The binder covered a mostly helical surface of CJ255_10935, a UPF0102 protein from Chloroflexota. Along one target helix, the surface ran from arginines at one end, past a threonine and a tyrosine, to a leucine and a glutamate. A loop bearing a proline and an aspartate lay beyond, and a valine from another loop flanked the site.

Target sequence: MSGANTPLARRNLGLCGEAAAAAHLRRAGWHIIARNWRCSVGEIDLIAQRGGLLAFVEVRTRRAGMLQGPSPEESITPTKARRLVTLAYSYLEAAAIPPDSLWRIDLIAVELDYSGRVVRLTQIEHAVEGET

The starting design was a 63-residue minibinder that laid two helices across this surface: MMTAREKRDNDRRQRRLLHHIRRTFAFLARTQRDGSRDGRRARRAARAHLRPLIRAHRAAVLQ

Predicted structure:
């Protein structure tokens, strides 16, 4: 069995997870506006719209049965949260999104089996809620 | 590598910048249908201010 934890295998895992997240969002009525949108501070995995709501989506993917690392559902660290908020505002300005548009940041956690099938998918809405 | 004081100062700056960005977006939302000359001028100024605020926030995040 060739290296499951190599850089290429991790990239393939991430691509599968993002595809599963996108499919999930489409089934829930979302329109995918962008994938892997980048600026100087990083990238937004998925940007989706449903009605008047814009979601900036962080996708976390792992193999089912792996015990290493935090659960995909674990909360986003304050440092990551600030980065995601910065990315969101960067997109809103760059794409000239109407200033009264509603938006939020969501997390989609995807667990895949060895063959790449989705074992579990969880969407956490408002994953970055302001601690003021 | 930043000191503890520098990290705290940078965190405060990030929060202040984000607060101003949010207020600027709120102002634009609140005034977007005011078609008067004064309304258009005020929104133009707010949009011009928004870009450097976002750039400054991104720079602080990268520190």
């Amino acid at each position: 069995m060739s290296g499951a934890n190599t850089p290429l295998a991790r990239r393939n895992l991430g691509l599968c997870g993002e595809a599963a997240a996108a499919a999930h969002l489409r089934r829930a009525g979302w329109h995918i506006i962008a994938r892997n949108w980048r600026c100087s501070v990083g990238e937004i995995d998925l940007i989706a719209q449903r009605g008047g709501l814009l979601a900036f989506v962080e996708v976390r993917t792992r193999r089912a049965g792996m015990l290493q690392g935090p659960s995909p559902e674990e909360s986003i660290t304050p440092t990551k949260a600030r980065r995601l908020v910065t990315l969101a505002y960067s997109y809103l300005e760059a794409a000239a999104i109407p200033p009264d548009s509603l938006w939020r940041i969501d997390l989609i956690a995807v667990e895949l089996d060895y063959s790449g099938r989705v074992v579990r998918l969880t969407q956490i809405e408002h994953a970055v809620e302001g601690e003021t | 590598m930043m000191t503890a004081r520098e990290k705290r100062d940078n965190d405060r700056r990030q929060r202040r910048l984000l607060h101003h960005i949010r207020r600027t977006f709120a102002f634009l939302a609140r005034t977007q249908r005011d078609g008067s000359r004064d309304g258009r001028r005020a929104r133009r100024a707010a949009r011009a201010h928004l870009r450097p605020l976002i750039r400054a926030h991104r720079a602080a995040v990268l520190q």

All structures were computed, and every effect on binding was a model's judgment of the interface, not a measurement. Each candidate was made from the working design, the best up to that point, and compared with it.

For the I21M+F25I variant, the interface was predicted to bind worse. In the binder's first helix, Ile21 had rested against target Tyr89, while Phe25 spanned target Tyr89, Leu92 and Pro99. The model could not place the variant reliably. Loss of the ring was a plausible cause, but the mutations were not separated.

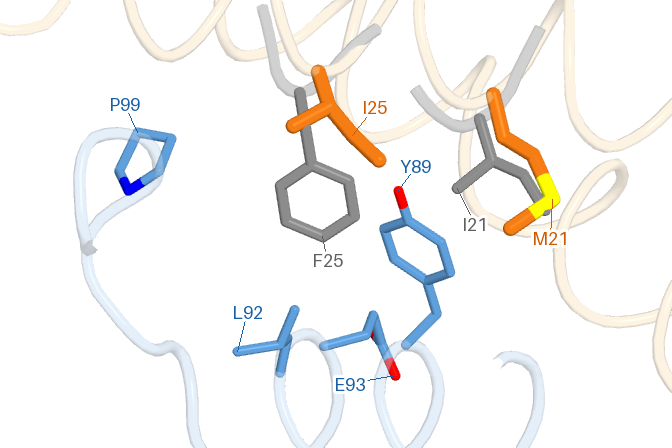
I21M+F25I overlaid on the earlier pose, with old side chains in gray, new ones in orange, and target Tyr89, Leu92, Glu93 and Pro99 in blue. Dashes in these pictures mark polar contacts in a single prediction; the text follows the consensus of the predictions, so the two can differ.

Per the model, D11E probably left affinity about the same. Asp11, early in the first helix, had formed a salt bridge with target Arg82. The longer glutamate kept the bridge and also leaned against the arginine, suggesting that charge mattered more than reach. The working design retained Asp11.

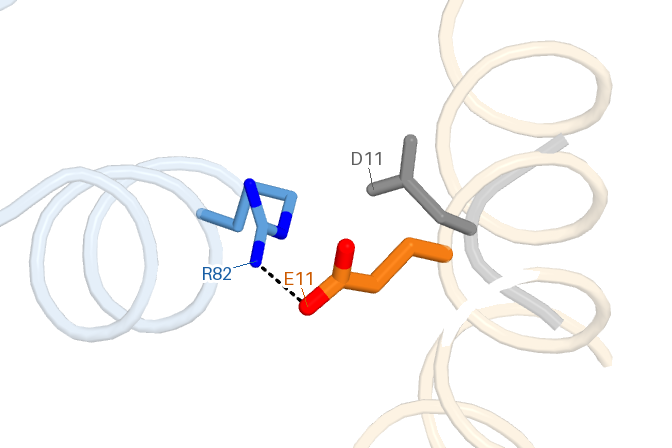
D11E beside target Arg82.

As a result of R47Y+V61L, predicted affinity increased. Near the end of the second helix, Val61 had touched target Thr86, and leucine extended this contact to target Val41 and Arg83. Tyr47 grazed target Pro99, replacing an arginine with no steady partner, and binder Gln32 also settled against that proline. Fuller packing may have explained the gain, though neither mutation was tested alone. Both entered the working design.

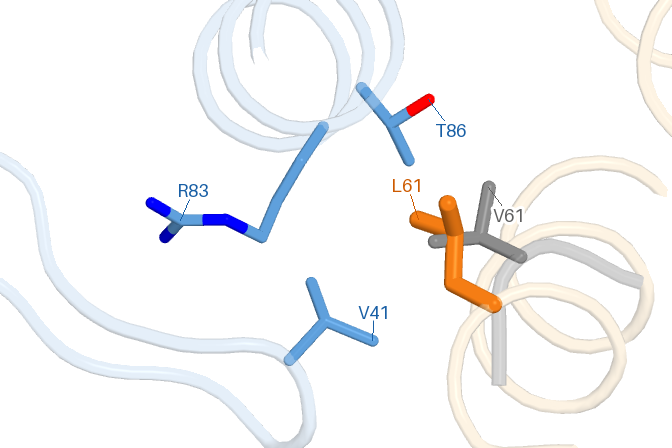
V61L among target Val41, Arg83 and Thr86.

The computed outcome of A29H+L62Y was a large loss of binding. Binder Ala29 had sat against target Pro99 and Asp100, and binder Leu62 against target Val41. No dependable pose emerged. Either new ring might have crowded its site, and the pair was discarded.

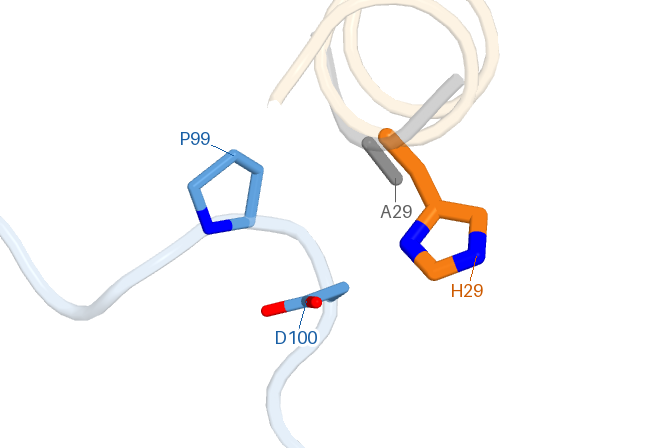
A29H overlaid on the earlier pose, near target Pro99 and Asp100.

The R22N+F25G variant was predicted to lose much of its affinity. In the working design, Arg22 formed a salt bridge with target Glu131, and Phe25 covered target Tyr89, Leu92 and Glu93. The variant's position was uncertain. Asparagine removed the charge, while glycine removed the ring and tends to destabilize helices, so either could have been responsible.

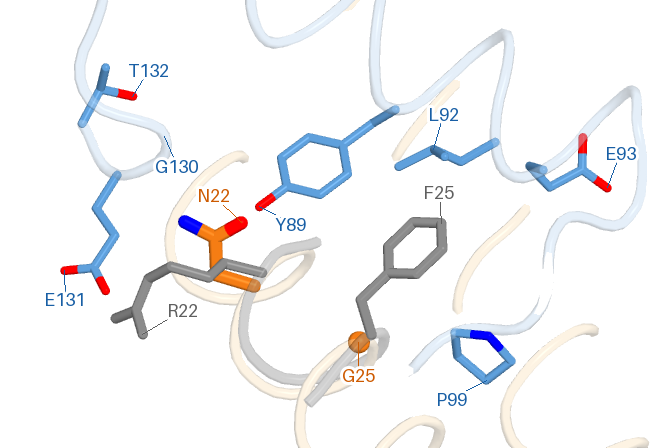
R22N+F25G overlaid on the earlier pose, with target Tyr89, Leu92, Glu93 and Glu131.

With L18Q+R58L, the modelled interface bound worse. Binder Leu18 had lain against target Val85 and Tyr89. Glutamine kept Val85 and hydrogen-bonded to target Thr86 and the Arg82 backbone, but left the tyrosine. In the second helix, leucine at 58 traded arginine's hydrogen bonds to target Ser40 and Ser90 for packing against Thr86 and Leu87, while still touching Val41. Binder Leu61 lost its hold on target Val41 and Thr86. The new contacts apparently did not repay those lost, and the working design stood.

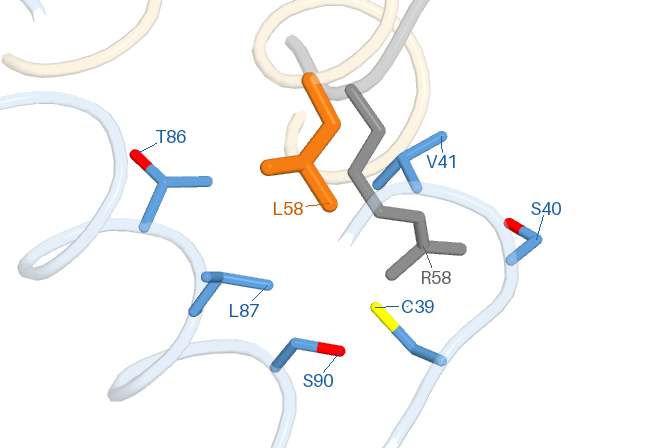
R58L among target Ser40, Val41, Thr86, Leu87 and Ser90.

According to the model, I21D+F25L probably lowered affinity sharply. Binder Ile21 and Phe25 had both bordered target Tyr89, and without them no reliable complex was found. A carboxylate is a poor partner for the face of an aromatic ring, and leucine offers less flat surface than phenylalanine, so both may have contributed.

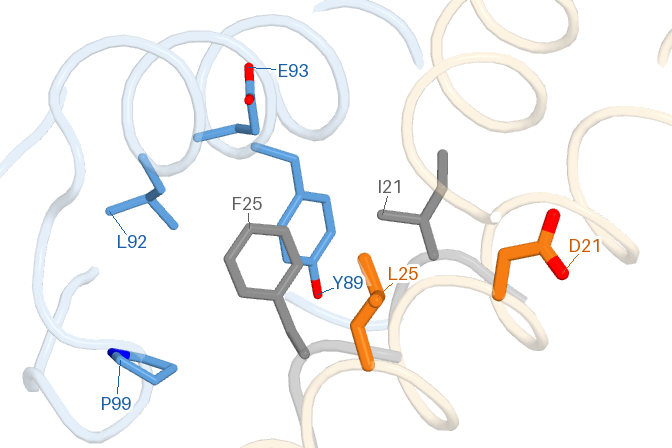
I21D+F25L overlaid on the earlier pose, near target Tyr89, Leu92, Glu93 and Pro99.

With I54L, the computed affinity rose. Isoleucine, in the second helix, had contacted target Ser90 and Glu93. Leucine kept Glu93 and exchanged the serine for Tyr89. Since the two side chains are isomers, the benefit presumably came from shape: branching farther from the backbone let this one meet the tyrosine. Leucine also favors helices. The mutation was carried forward.

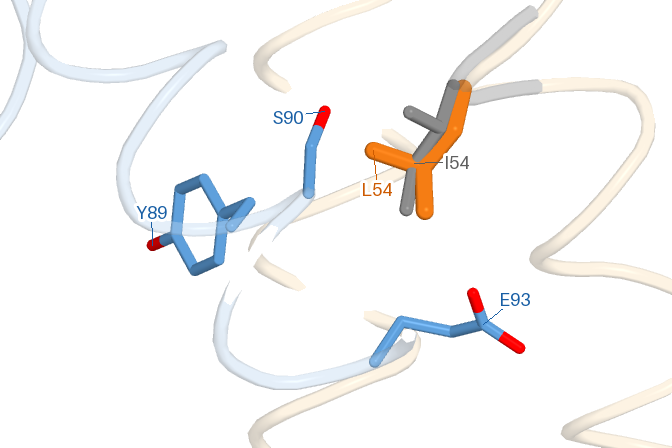
I54L beside target Tyr89, Ser90 and Glu93.

The predicted result of I21W+H57Y was a severe loss of binding. Binder Ile21 had met target Tyr89, and binder His57 had nestled against target Thr86 and hydrogen-bonded to it. The model found no convincing arrangement for the variant. Both replacements were larger, making crowding a possibility at either position.

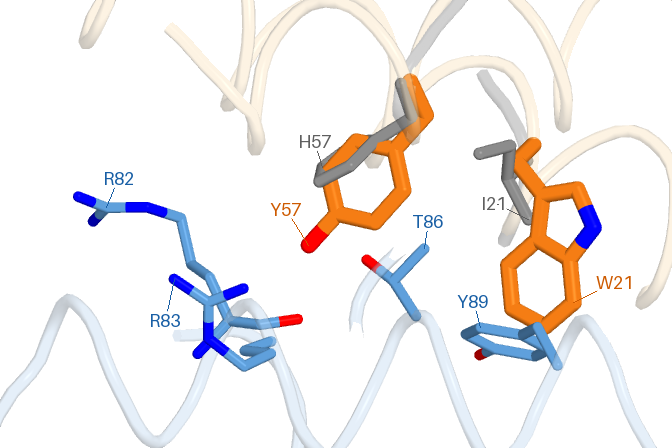
I21W+H57Y overlaid on the earlier pose, with target Arg82, Arg83, Thr86 and Tyr89.

The R22W+F25I variant lost a great deal of predicted affinity. Binder Arg22 had lain along target Tyr89, and binder Phe25 against Tyr89 and Leu92. The variant could not be positioned with confidence. Isoleucine at 25 had now appeared in two weakened candidates, though a rigid indole in place of the flexible arginine might also have interfered.

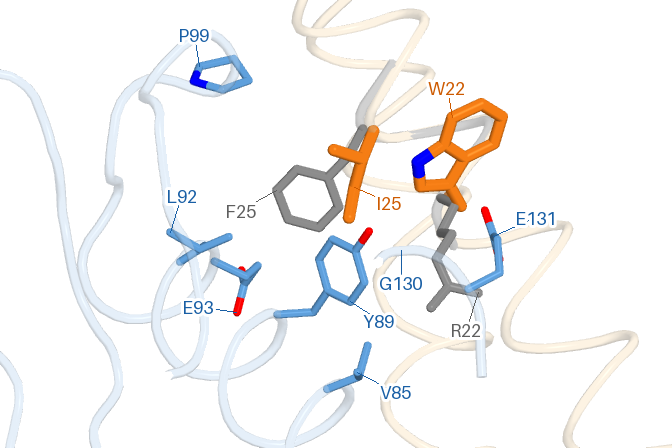
R22W+F25I overlaid on the earlier pose, near target Val85, Tyr89, Leu92 and Pro99.

For the I21Y variant, the interface was expected to bind far worse. This mutation alone replaced the binder isoleucine's contact with target Tyr89 and left no trustworthy pose. Together with the candidates carrying methionine, aspartate or tryptophan here, it suggested a preference for a compact, branched hydrocarbon, although only tyrosine was tested in isolation.

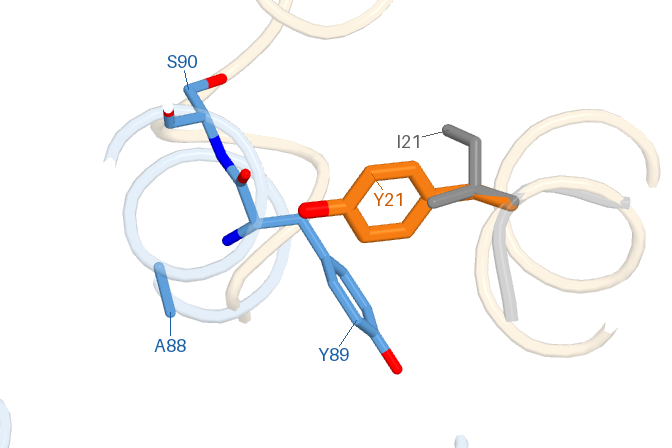
I21Y overlaid on the earlier pose, beside target Ala88, Tyr89 and Ser90.

The model indicated that R58E probably lowered affinity. Binder Arg58 had touched target Val41 and hydrogen-bonded to Ser90. Glutamate preserved both interactions and added a hydrogen bond to target Ser40, while binder Leu61 slipped away from target Arg83. These contacts did not readily explain the decline, which may have reflected the reversed charge or shorter reach. Arg58 stayed.

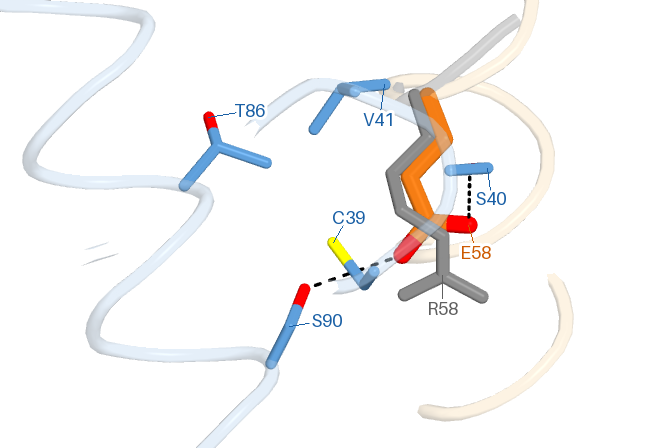
R58E among target Ser40, Val41, Thr86 and Ser90.

As a result of R22K+L28Y, modelled affinity fell steeply. Binder Arg22 had adjoined target Tyr89, and binder Leu28 had adjoined target Pro99. The variant's placement was unreliable. Lysine kept the charge but lacked the flat guanidinium group, and tyrosine added bulk beside the proline. Their effects could not be told apart.

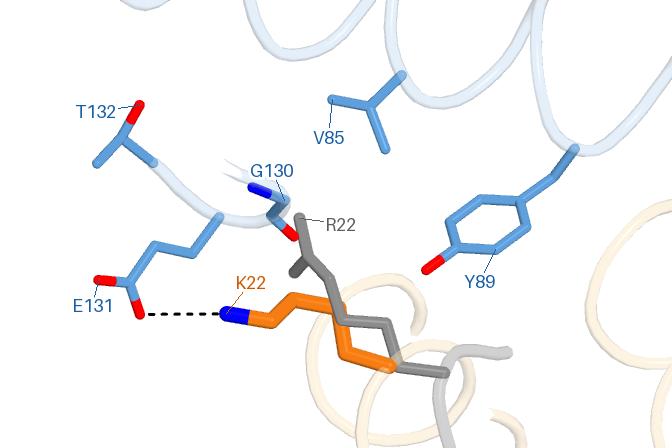
R22K with target Val85, Tyr89 and Glu131.

The outcome of Q32A+L61V was no real change in predicted binding. In the binder's loop, Gln32 had touched target Pro99 and hydrogen-bonded to Asp100, whereas alanine merely rested against Asp100. Val61 kept target Val41 but lost Arg83 and Thr86. Binder Leu62 gained target Ser40, binder Gln14 lost its hydrogen bond to target Arg82, and binder Ala29 left target Pro99. The lost contacts were either dispensable or compensated, and the candidate was not adopted.

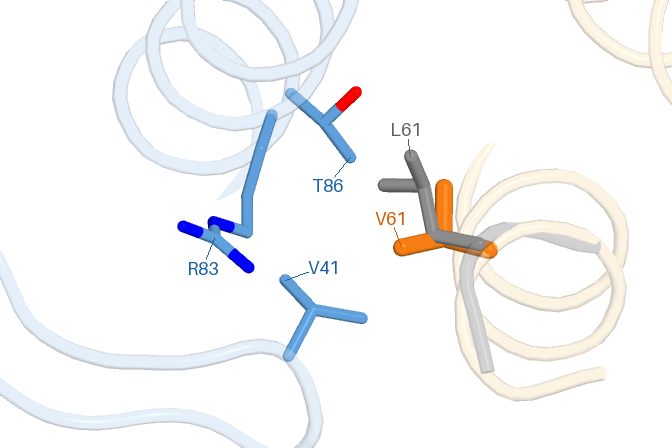
L61V among target Val41, Arg83 and Thr86.

The F25W+Q32A variant was predicted to gain greatly in affinity. Like phenylalanine, Trp25 covered target Tyr89 and Leu92, but it also reached Pro99 and hydrogen-bonded to that residue's backbone. Ala32 gave up the hydrogen bond to target Asp100 while touching both it and Pro99. Binder Ala29 withdrew from those two residues, and binder Tyr47 met target Glu93. The indole, with its broad face and NH donor, was the likelier source of the gain, though it was not tested alone. Both mutations joined the working design.

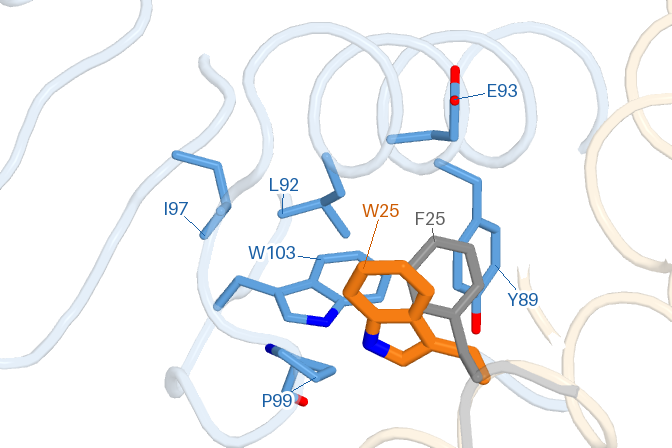
F25W among target Tyr89, Leu92, Glu93, Ile97, Pro99 and Trp103.

With W25K+H57N, the computed interface bound far worse. The mutations removed the binder's indole from target Tyr89, Leu92 and Pro99 and its imidazole from target Thr86, and no credible pose remained. A charged, flexible lysine seemed ill suited to that largely nonpolar patch, although asparagine may have shared the responsibility.

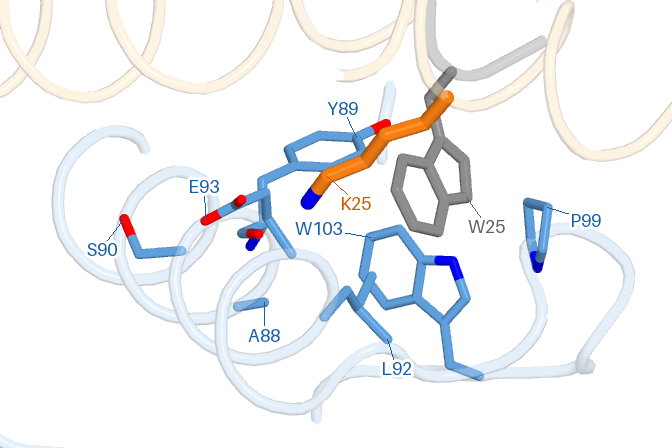
W25K overlaid on the earlier pose, near target Tyr89, Leu92, Pro99 and Trp103.

Per the model, L28R+R58W probably reduced affinity drastically. Binder Leu28 had offered target Pro99 a nonpolar partner, and binder Arg58 had linked target Val41 and Ser90. The variant's pose was doubtful. A charge beside the proline or a rigid ring in the arginine's place could each have disturbed the fit.

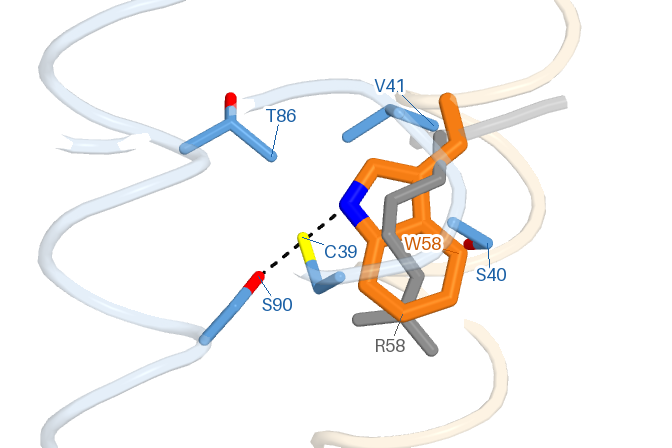
R58W among target Ser40, Val41, Thr86 and Ser90.

As a result of R15E+H57A, predicted affinity increased. Binder Arg15 had held a positive charge close to target Arg82. Glutamate replaced that likely repulsion with a salt bridge and close contact, and binder Asp11 and Gln14 also drew against the arginine. Ala57 only brushed target Thr86, giving up histidine's hydrogen bond, and binder Tyr47 left target Glu93. The charge reversal offered the readier explanation, but the mutations were not separated. Both were kept.

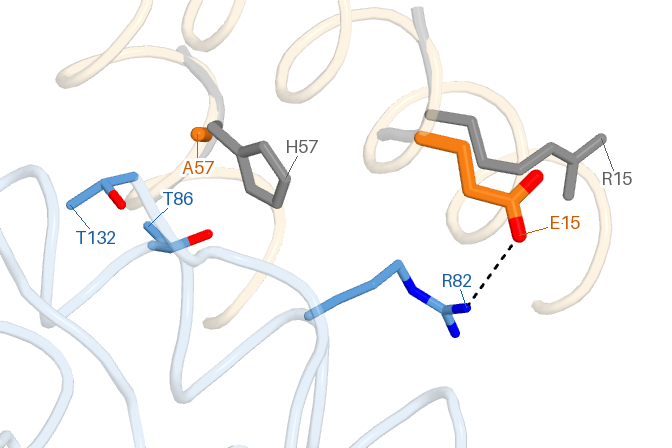
R15E+H57A with target Arg82, Thr86 and Thr132.

This candidate was the best overall. It carried R15E+F25W+Q32A+R47Y+I54L+H57A+V61L, had a confidently modelled interface, and was predicted to bind far better than the starting design.

Final sequence: MMTAREKRDNDRRQERLLHHIRRTWAFLARTARDGSRDGRRARRAAYAHLRPLLRAARAALLQ

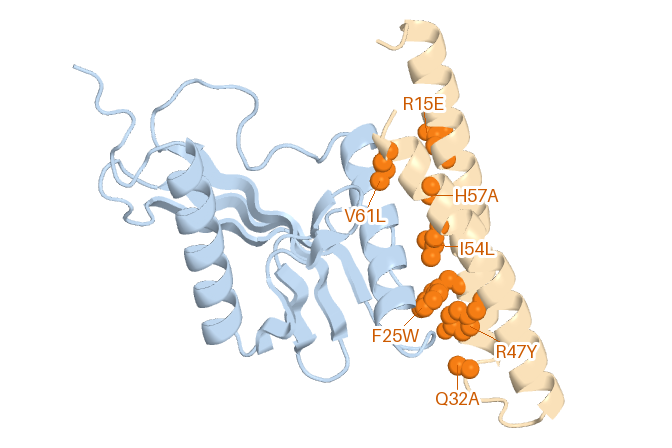
The whole final complex, with the target in pale blue, the binder in pale orange, and side chains that differ from the start as orange spheres.

The predictions favored a close nonpolar fit around target Tyr89, Leu92 and Pro99. On the binder, this meant isoleucine at 21, leucine at 28 and 54, and tryptophan at 25, where a large ring could also hydrogen-bond to the target backbone. Toward the other end of the site, leucines at 61 and 62 covered target Val41, and arginine at 58, which reached target Ser90, fared better than every candidate that replaced it.

Around this core, the predictions favored complementary charge. Acids at binder positions 11 and 15, supported by Gln14 and Leu18, engaged target Arg82, while binder Arg33 and Arg51 paired with target Asp100 and Glu93. The best design managed without the hydrogen bonds from binder positions 32 and 57.

The clearest things to avoid, each tested alone, were tyrosine at binder position 21 and glutamate at 58. On the less certain evidence of paired mutations, the predictions also disfavored a nonaromatic residue at 25, replacement of Arg22 or Leu28, and a positive charge at 15 facing target Arg82.